Design review: a helical minibinder against an endo-beta-N-acetylglucosamidase-like domain

The target is a mannosyl-glycoprotein endo-beta-N-acetylglucosamidase-like domain-containing protein from a Verrucomicrobiales bacterium; the stretch used here may be one domain of it. The structures are computed, and so are the outcomes: each is a predicted shift in binding, and nothing has been measured.

Target sequence: MHEPDFVYTNSQSFMDAVGHCVDFINFTTPRDKRVPRSIIIAMAGIESGWGTSRFTKEGNNLFGIRTWDPDTPQMKPLDLPNAEFGVKTYPTKCASVQDAINILNTHPAYEKFRIERKRQSELDAWDYNLLAYHISPWSTNEKYSKMIVNTIKSKELP

The starting design is a 94-residue minibinder made of helices joined by loops.

Starting design: GFEEKALKFLEELKPFFTEEQLEEMEEAAKNGDPRKLLKLFRKFMTMPGGNSASDTKEGQLGINPEKRRQVLAAQEMSRFLKEKVKEVEEAENQ

Predicted structure:
């Protein structure tokens, strides 16, 4: 199994490309560690401006993941030249999808997300309102969880 | 001193670290070891909150003040530790 190419020309092909990364990653991810596909696609769209952001085009970072380690490959935010952090860069866009999934599975801020995902594992379909609510720490934007749910609805993600 | 200020930063940033990570960093703070504490901070600090990927201002709408304060505190801790490491390095070169 090879990492898929990441090729897109519009928001639909962008979403398809992100989904293919998730499918590739899930091949080697235990079932209980998988993040719902639609959640990852929505987050990537919101964070990257559907693949148009500088960090995505130049650094393959679909999610705006930051680093405080100067030895980690990174770009500087143009509007914050004195920031103590950078925006991580990755060899591929799928690598940034893997990093986002790893953060949701390991970072202390997402413990309630992990608990809710486990609770929902016995349901017939995901309740995205509750899952997205516990991803709120990802962004300083107070509407972030609503943006995820609205994107899933408006883009008709399953 | 160094220990007191370092522990104050760690208390403010506590939600970003596991208990095991905090124990390691608190030990470095108590040992007066800014080099080790900076190395651990850089290794463990990941970015929950304030993660809009755009370098445009559109992602600034509706900023949560507590999350913004936490990002600023992380930057202040980084600057503080870098200053202390520089002081140690300068003392070693005299």
């Amino acid at each position: 199994m090879h990492e898929p190419d990441f090729v897109y020309t519009n928001s639909q092909s962008f979403m398809d490309a992100v989904g293919h990364c998730v499918d590739f990653i899930n091949f080697t991810t235990p079932r209980d560690k998988r993040v719902p596909r639609s959640i990852i696609i929505a987050m990537a769209g919101i964070e990257s401006g559907w693949g148009t952001s500088r960090f995505t085009k130049e650094g393959n970072n679909l999610f705006g993941i930051r680093t405080w380690d100067p030895d980690t490959p990174q770009m500087k935010p143009l509007d914050l030249p004195n920031a103590e952090f950078g925006v991580k860069t990755y060899p591929t866009k799928c690598a940034s999808v893997q990093d986002a999934i790893n953060i949701l599975n390991t970072h202390p801020a997402y413990e309630k997300f992990r608990i809710e995902r486990k609770r929902q594992s016995e349901l017939d379909a995901w309740d995205y309102n509750l899952l997205a609510y516990h991803i709120s720490p990802w962004s300083t934007n107070e509407k972030y969880s609503k943006m995820i749910v609205n994107t899933i609805k408006s883009k008709e993600l399953p | 001193g160094f220990e007191e200020k370092a522990l104050k930063f760690l208390e403010e940033l506590k939600p970003f670290f596991t208990e095991e990570q905090l124990e390691e960093m608190e030990e470095a703070a108590k040992n007066g070891d800014p080099r080790k504490l900076l190395k651990l901070f850089r290794k463990f600090m990941t970015m929950p909150g304030g993660n809009s990927a755009s370098d445009t201002k559109e992602g600034q709408l509706g900023i949560n003040p507590e999350k913004r304060r936490q990002v600023l505190a992380a930057q202040e801790m980084s600057r503080f530790l870098k200053e202390k490491v520089k002081e140690v390095e300068e003392a070693e070169n005299q």

In the modelled complex, the binder's Phe41, Arg42, Met45, Ala74 and Ser78 gather around the target's Trp68. Further along helix 5, Gln75, Ser78, Arg79 and Lys82 reach the target's Glu84, the last two through salt bridges. Phe16 and Thr18 touch the target's His107 and Pro108. The long loop after helix 3 lies along the target, and Lys67 bonds to the backbone of the target's Ser136 and Ser139. This design is the first running best, and each change below is made on the running best of its moment.

1. Introduced into this binder, valine in place of Phe41 together with arginine in place of Gln75 is predicted to be a severe setback for binding. The running best stays. Phe41, in helix 3, lies against the target's Trp68; Gln75, in helix 5, packs on Glu84 and Phe85 and its side chain bonds to the backbone of Glu84. The model of the double variant is too uncertain to read new contacts from. Valine has no aromatic ring to offer Trp68, which may matter, but the two changes cannot be separated.

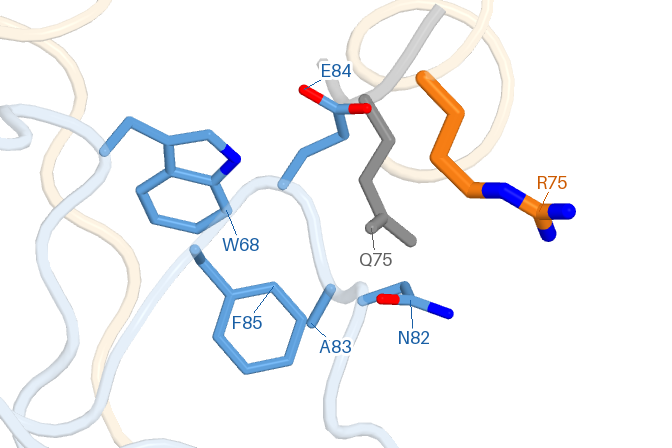
Arginine in place of Gln75, near the target's Trp68, Glu84 and Phe85, with the old side chain gray, the new one orange and the target's residues blue. The close-ups each come from a single predicted structure, whose polar contacts are dashed; the text goes by what most predictions agree on, which may be fewer bonds.

2. With methionine in place of Arg68, the association of this binder with the target is predicted to hold at about the same level. The running best is unchanged. This helix 5 residue only grazes the target's Thr140, and methionine does the same. Removing a positive charge here probably costs little because the charge has no partner on the target.

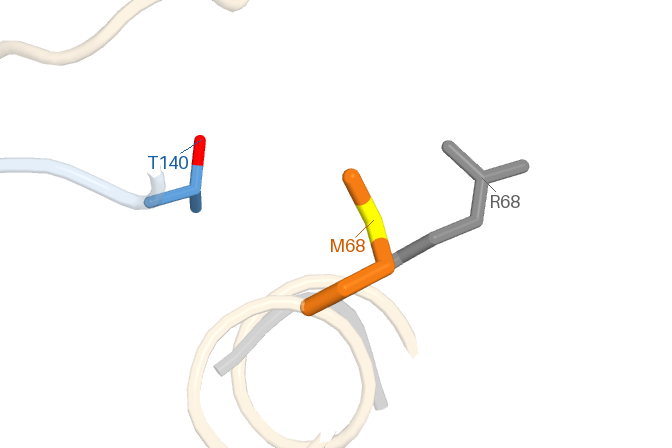
Methionine in place of Arg68, with the target's Thr140.

3. The interaction between the target and the variant with arginine in place of Gly62 and histidine in place of Lys82 suffers, according to the prediction. The running best stays. Arg62, in a loop, keeps the backbone pairing with the target's Glu142, and Gly49 gains one with Gly64. At the end of helix 5, however, Lys82 gives up its salt bridge to Glu84, and His82 finds no steady contact. That lost charge pair is a plausible cause, though the changes were made together.

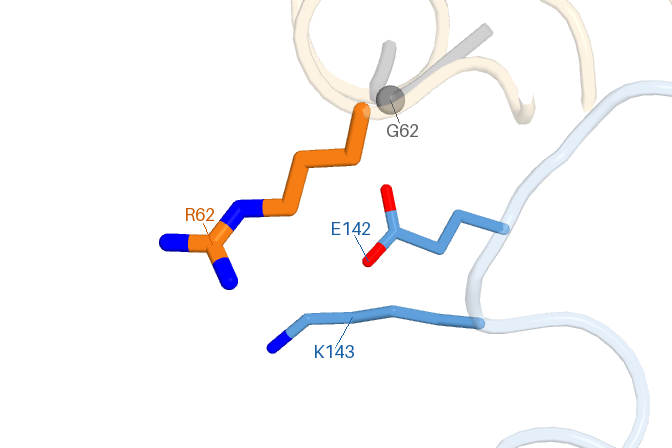
Arginine in place of Gly62, with the target's Glu142 and Lys143.

4. The variant with tyrosine in place of Leu61 binds the target about equally, by prediction. It is not carried forward. At the end of helix 4, Leu61 offers a backbone hydrogen bond to the target's Asn141. Tyr61 instead lays its ring against Asn141, Lys143 and Met147. The new packing may simply offset the lost bond.

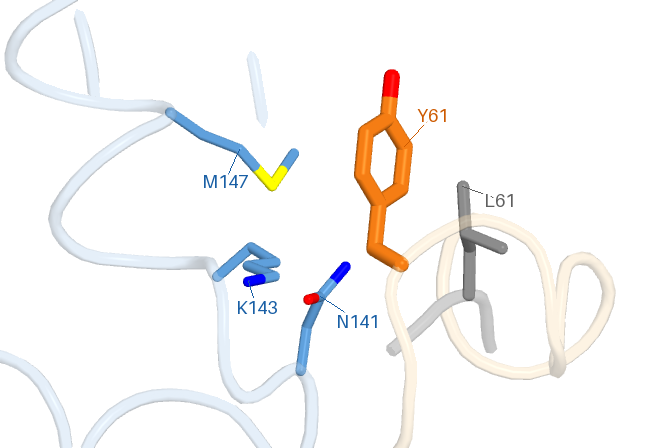
Tyrosine in place of Leu61, with the target's Asn141, Lys143 and Met147, and the old binder laid onto the new pose.

5. What happens to binding with threonine in place of Pro15 is that it stays put, as far as the model can tell. The running best is kept. Pro15 sits in helix 1 at the rim of the interface, only brushing the target's His107, Pro108 and Ala109. Thr15 still brushes the last two. With so little contact before or after, there is little to gain or lose.

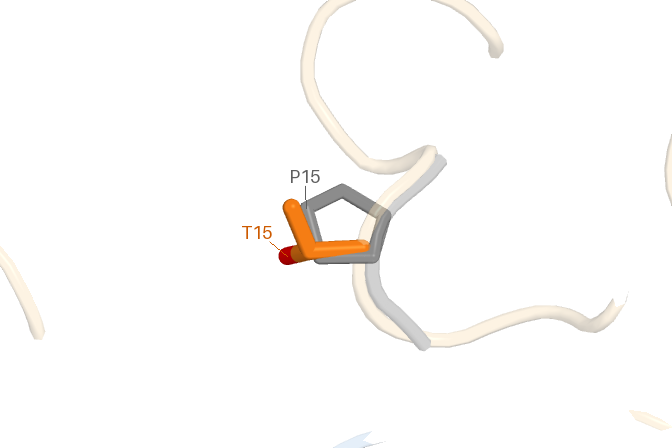
Threonine in place of Pro15, with no target residue close enough to be drawn.

6. Introduced into this binder, tyrosine in place of Ser78 is a predicted setback for binding. The running best stays. Ser78, in helix 5, packs on the target's Trp68 and Glu84 and hydrogen-bonds to Glu84. Tyr78 still packs on both, but its bond now goes to the backbone of Trp68, and Pro48 elsewhere loses its contact with Tyr110. The larger side chain may be hard to fit here without disturbing its surroundings.

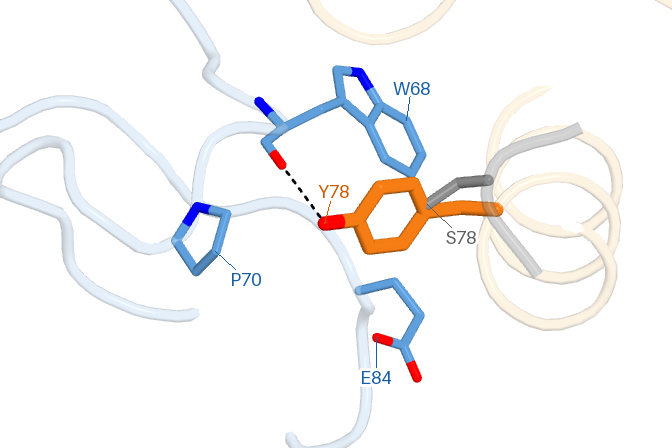
Tyrosine in place of Ser78, with the target's Trp68, Pro70 and Glu84.

7. With lysine in place of Arg42, the association of this binder with the target is predicted to deteriorate. The running best stays. From helix 3, Arg42 packs across the target's Trp68, Asp69 and Pro70; Lys42 reaches only Pro70. The positive charge survives, so the loss more likely comes from arginine's broad, flat end group, which can cover more of this surface than lysine's slim chain.

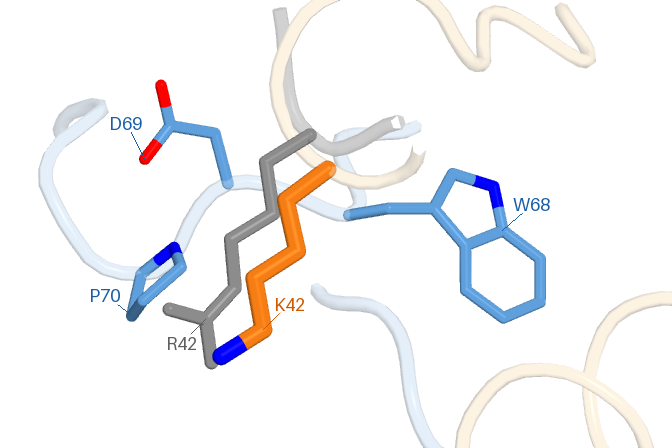
Lysine in place of Arg42, with the target's Trp68, Asp69 and Pro70.

8. The interaction between the target and the variant with serine in place of Ile63 is unaffected, in the model's estimate. The running best is retained. Ile63, in a loop, hardly meets the target's Thr140, whereas Ser63 pairs with it backbone to backbone. Nearby, Gly62 trades its pairing with Glu142 for a backbone bond to Thr140, and Gly49 pairs with Gly64. The bonds are reshuffled without a predicted benefit.

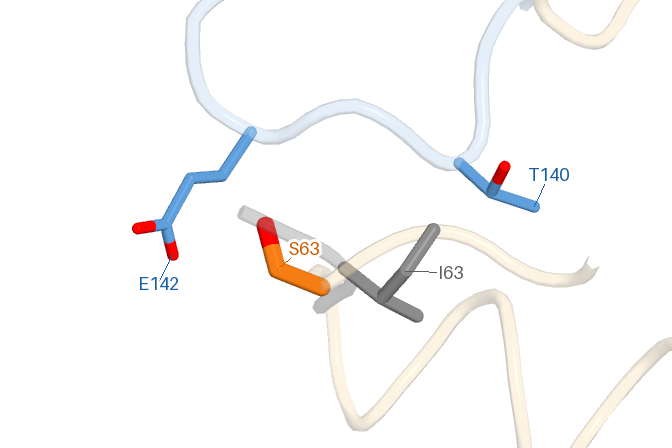
Serine in place of Ile63, with the target's Thr140 and Glu142.

9. The variant with histidine in place of Arg79 probably binds the target worse, the prediction says. The running best stays. Arg79, in helix 5, forms a salt bridge with the target's Glu84, packs on it, and bonds through its side chain to the backbone of Asn82. His79 only skims Glu84. Histidine is shorter and mostly uncharged at neutral pH, which suits an acidic partner poorly.

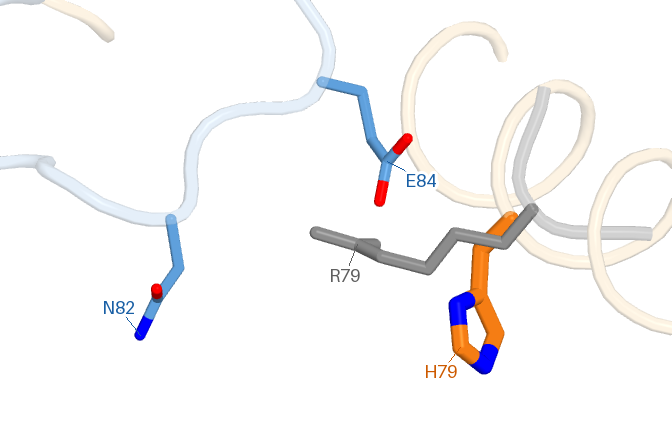
Histidine in place of Arg79, with the target's Asn82 and Glu84.

10. What happens to binding with threonine in place of Ile63 is that it is predicted to stay level. The running best does not change. Thr63 makes only light contact with the target's Thr140 and Glu142, much as Ile63 did with Thr140, and Gly62 loses its backbone pairing with Glu142. As with serine, a polar side chain in this loop appears to be tolerated.

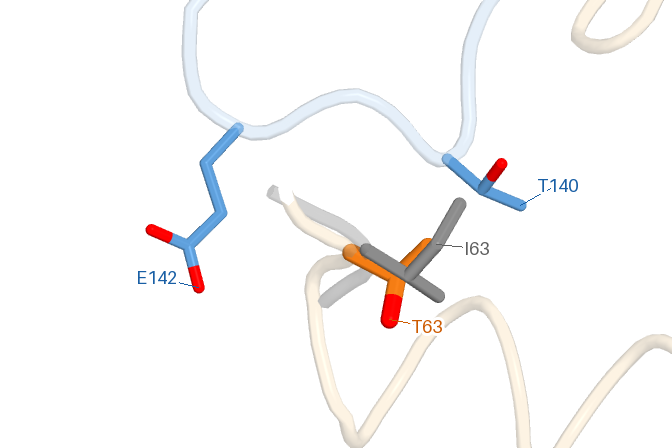
Threonine in place of Ile63, with the target's Thr140 and Glu142.

11. Introduced into this binder, methionine in place of Leu61 is predicted to be a neutral change for binding. The running best stays. Met61 loses the backbone bond to the target's Asn141 and now only grazes that residue, while Gly49 gains a backbone pairing with Gly64. Leucine and methionine are both hydrophobic and similar in size, in keeping with the small effect.

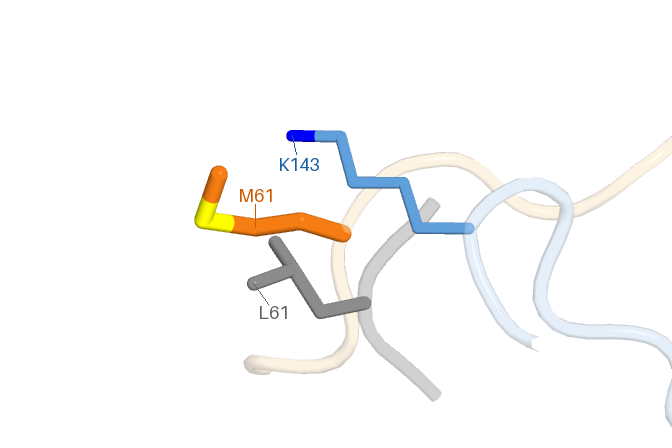
Methionine in place of Leu61, with the target's Lys143.

12. With valine in place of Thr46, the association of this binder with the target is predicted to improve, and this design becomes the running best. Thr46, in the long loop, scarcely meets the target's His107. Val46 packs on Ile103 and His107 and adds a backbone bond to His107. Ser52 and Asp55 also gain contacts, with Gly64 and the backbone of Leu78, while Pro48, Gly62 and Asn64 each lose one. A hydrophobic side chain probably suits the neighborhood of Ile103 better than a polar one.

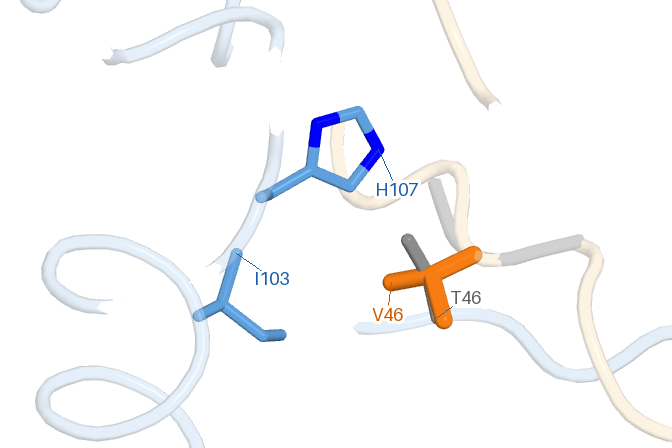
Valine in place of Thr46, with the target's Ile103 and His107.

13. The interaction between the target and the variant with asparagine in place of Ser78 suffers badly in the prediction. The running best, with Val46, stays. Asn78 keeps both the packing and the hydrogen bond to the target's Glu84, so its own contacts do not explain the size of the drop. Away from the change, Ser52 loses Gly64 and Asp55 loses its bond to Leu78, though Gly49 and Asn64 gain contacts.

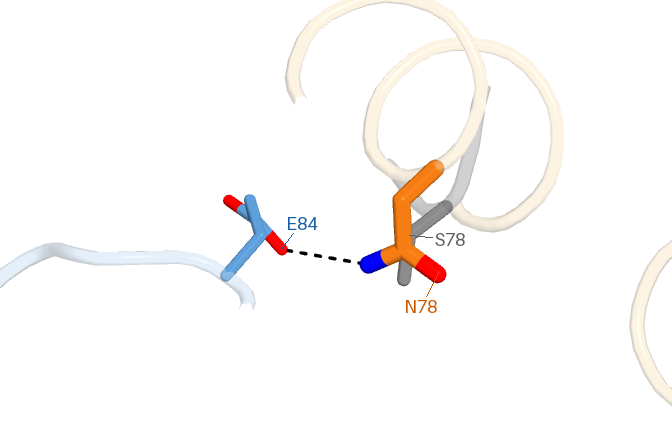
Asparagine in place of Ser78, with the target's Glu84.

14. The variant with tryptophan in place of Pro15 and leucine in place of Ala53 binds the target worse, probably, on the model's evidence. The running best stays. Trp15 packs on the target's Ala109. In the long loop, Ala53 gives up its backbone pairing with Glu47, and Leu53 packs on Ser48 and Gly49 instead; Ser52 also loses Gly64. The bulkier residue at 53 may disturb the loop, but neither change was tried alone here.

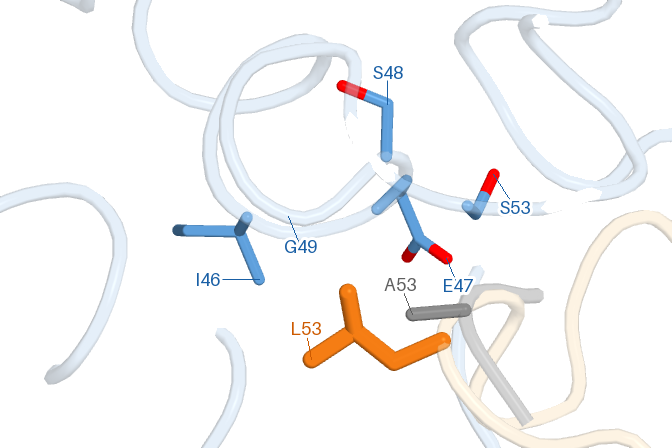
Leucine in place of Ala53, with the target's Glu47, Ser48 and Gly49.

15. What happens to binding with valine in place of Pro48 and alanine in place of Gln60 is that it is predicted to go up, and the pair is carried forward. Val48, in the long loop, keeps the contacts of Pro48 with the target's Ile65 and Trp138 and adds Ile103. Ala60, in helix 4, keeps its backbone bond to Arg66 and its packing on Pro77 but drops Leu80. Met47 now pairs with the backbone of Arg66 and packs on Trp68. The added hydrophobic contact may help, though the two changes share the result.

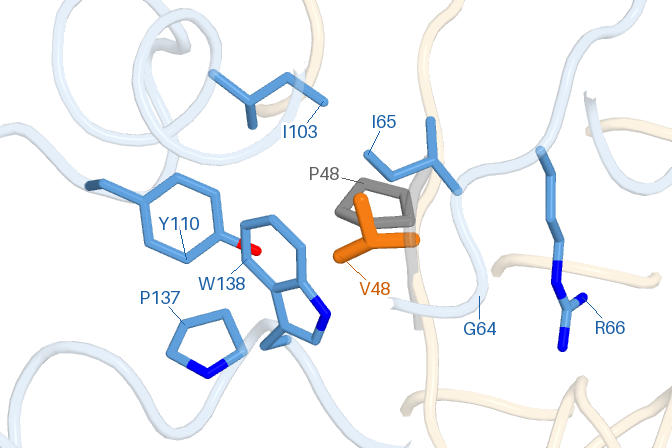
Valine in place of Pro48, with the target's Ile65, Ile103 and Trp138.

16. Introduced into this binder, methionine in place of Ser52 is a predicted improvement for binding, and it becomes the running best. Ser52, in the long loop, only touches the edges of the target's Phe55 and Gly64. Met52 packs on Ser48, Gly49 and Ser53 and pairs with the backbone of Glu47. Gly49, Gly50 and Asn51 gain backbone bonds as well, while Asn64 and Lys67 each lose a contact. The longer side chain probably covers more of the target.

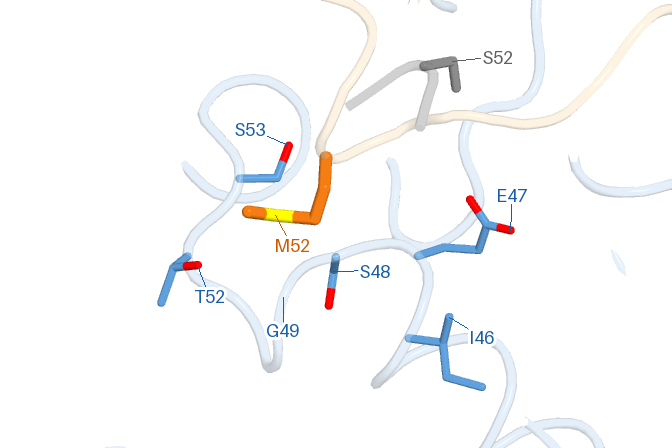
Methionine in place of Ser52, with the target's Glu47, Ser48, Gly49 and Ser53, and the old binder laid onto the new pose.

17. With asparagine in place of Met47, the association of this binder with the target is expected to deteriorate. The running best stays. Met47, in the long loop, packs on the target's Trp68 and pairs with the backbone of Arg66; Asn47 makes only glancing contact with Arg66 and Ile103. Val48, Gly49 and Gly50 lose contacts too, against small gains at Met52 and Ala53. A short polar side chain is likely a poor substitute beside an aromatic ring.

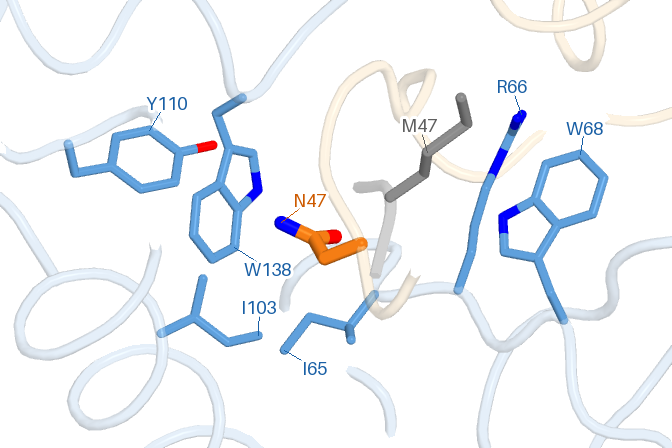
Asparagine in place of Met47, with the target's Arg66, Trp68 and Ile103.

18. The interaction between the target and the variant with glutamate in place of Ser78 suffers heavily, by prediction. The running best stays. Glu78 sits close to the target's Glu84, where Ser78 had made a hydrogen bond. Two negative charges side by side repel, which probably accounts for much of the loss. Gly49 and Asn51 also lose contacts in the loop.

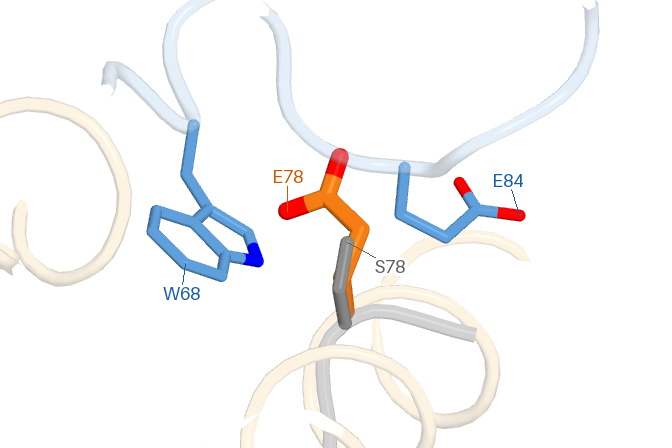
Glutamate in place of Ser78, with the target's Trp68 and Glu84.

The overall best is therefore the design with Val46, Val48, Ala60 and Met52, predicted to bind far better than the starting design.

Final design: GFEEKALKFLEELKPFFTEEQLEEMEEAAKNGDPRKLLKLFRKFMVMVGGNMASDTKEGALGINPEKRRQVLAAQEMSRFLKEKVKEVEEAENQ

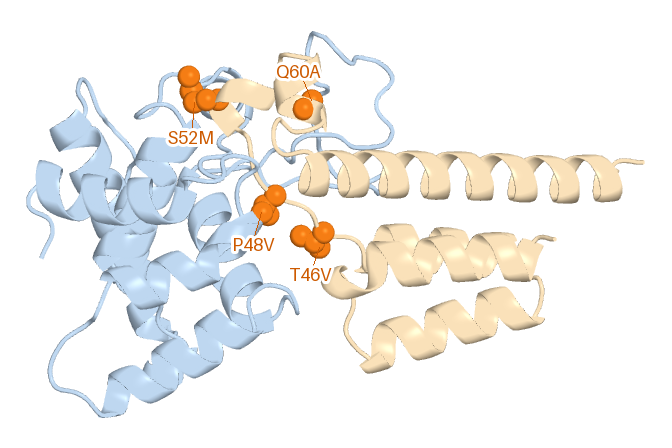
The whole final complex, with the target pale blue, the binder pale orange, and the side chains that differ from the start as orange spheres.

What this target wants from a binder, as far as the predictions go, is a hydrophobic loop beside a well-matched helix. In the loop, they favor valine over threonine at 46, near the target's Ile103 and His107, methionine over serine at 52, and methionine over asparagine at 47, against Trp68. Valine at 48 looks favorable beside Ile65 and Trp138, but it was tested only together with Ala60.

Around the target's Trp68 and Pro70, position 42 favors arginine over lysine. Keeping Phe41 and Gln75 is prudent, although they were only changed together. Facing Glu84, position 79 wants arginine rather than histidine, and Lys82 is probably worth keeping for its salt bridge, with the caveat that its replacement came alongside another change. Position 78 wants the small serine: tyrosine, asparagine and glutamate are all predicted to be worse, and an acid there meets the target's own.

Positions 61, 63 and 68 tolerate the replacements tried, as does 15 with threonine, so they offer little leverage so far. The main things to avoid are negative charge near Glu84, bulk at 78, and polar side chains where the loop meets the target's hydrophobic residues.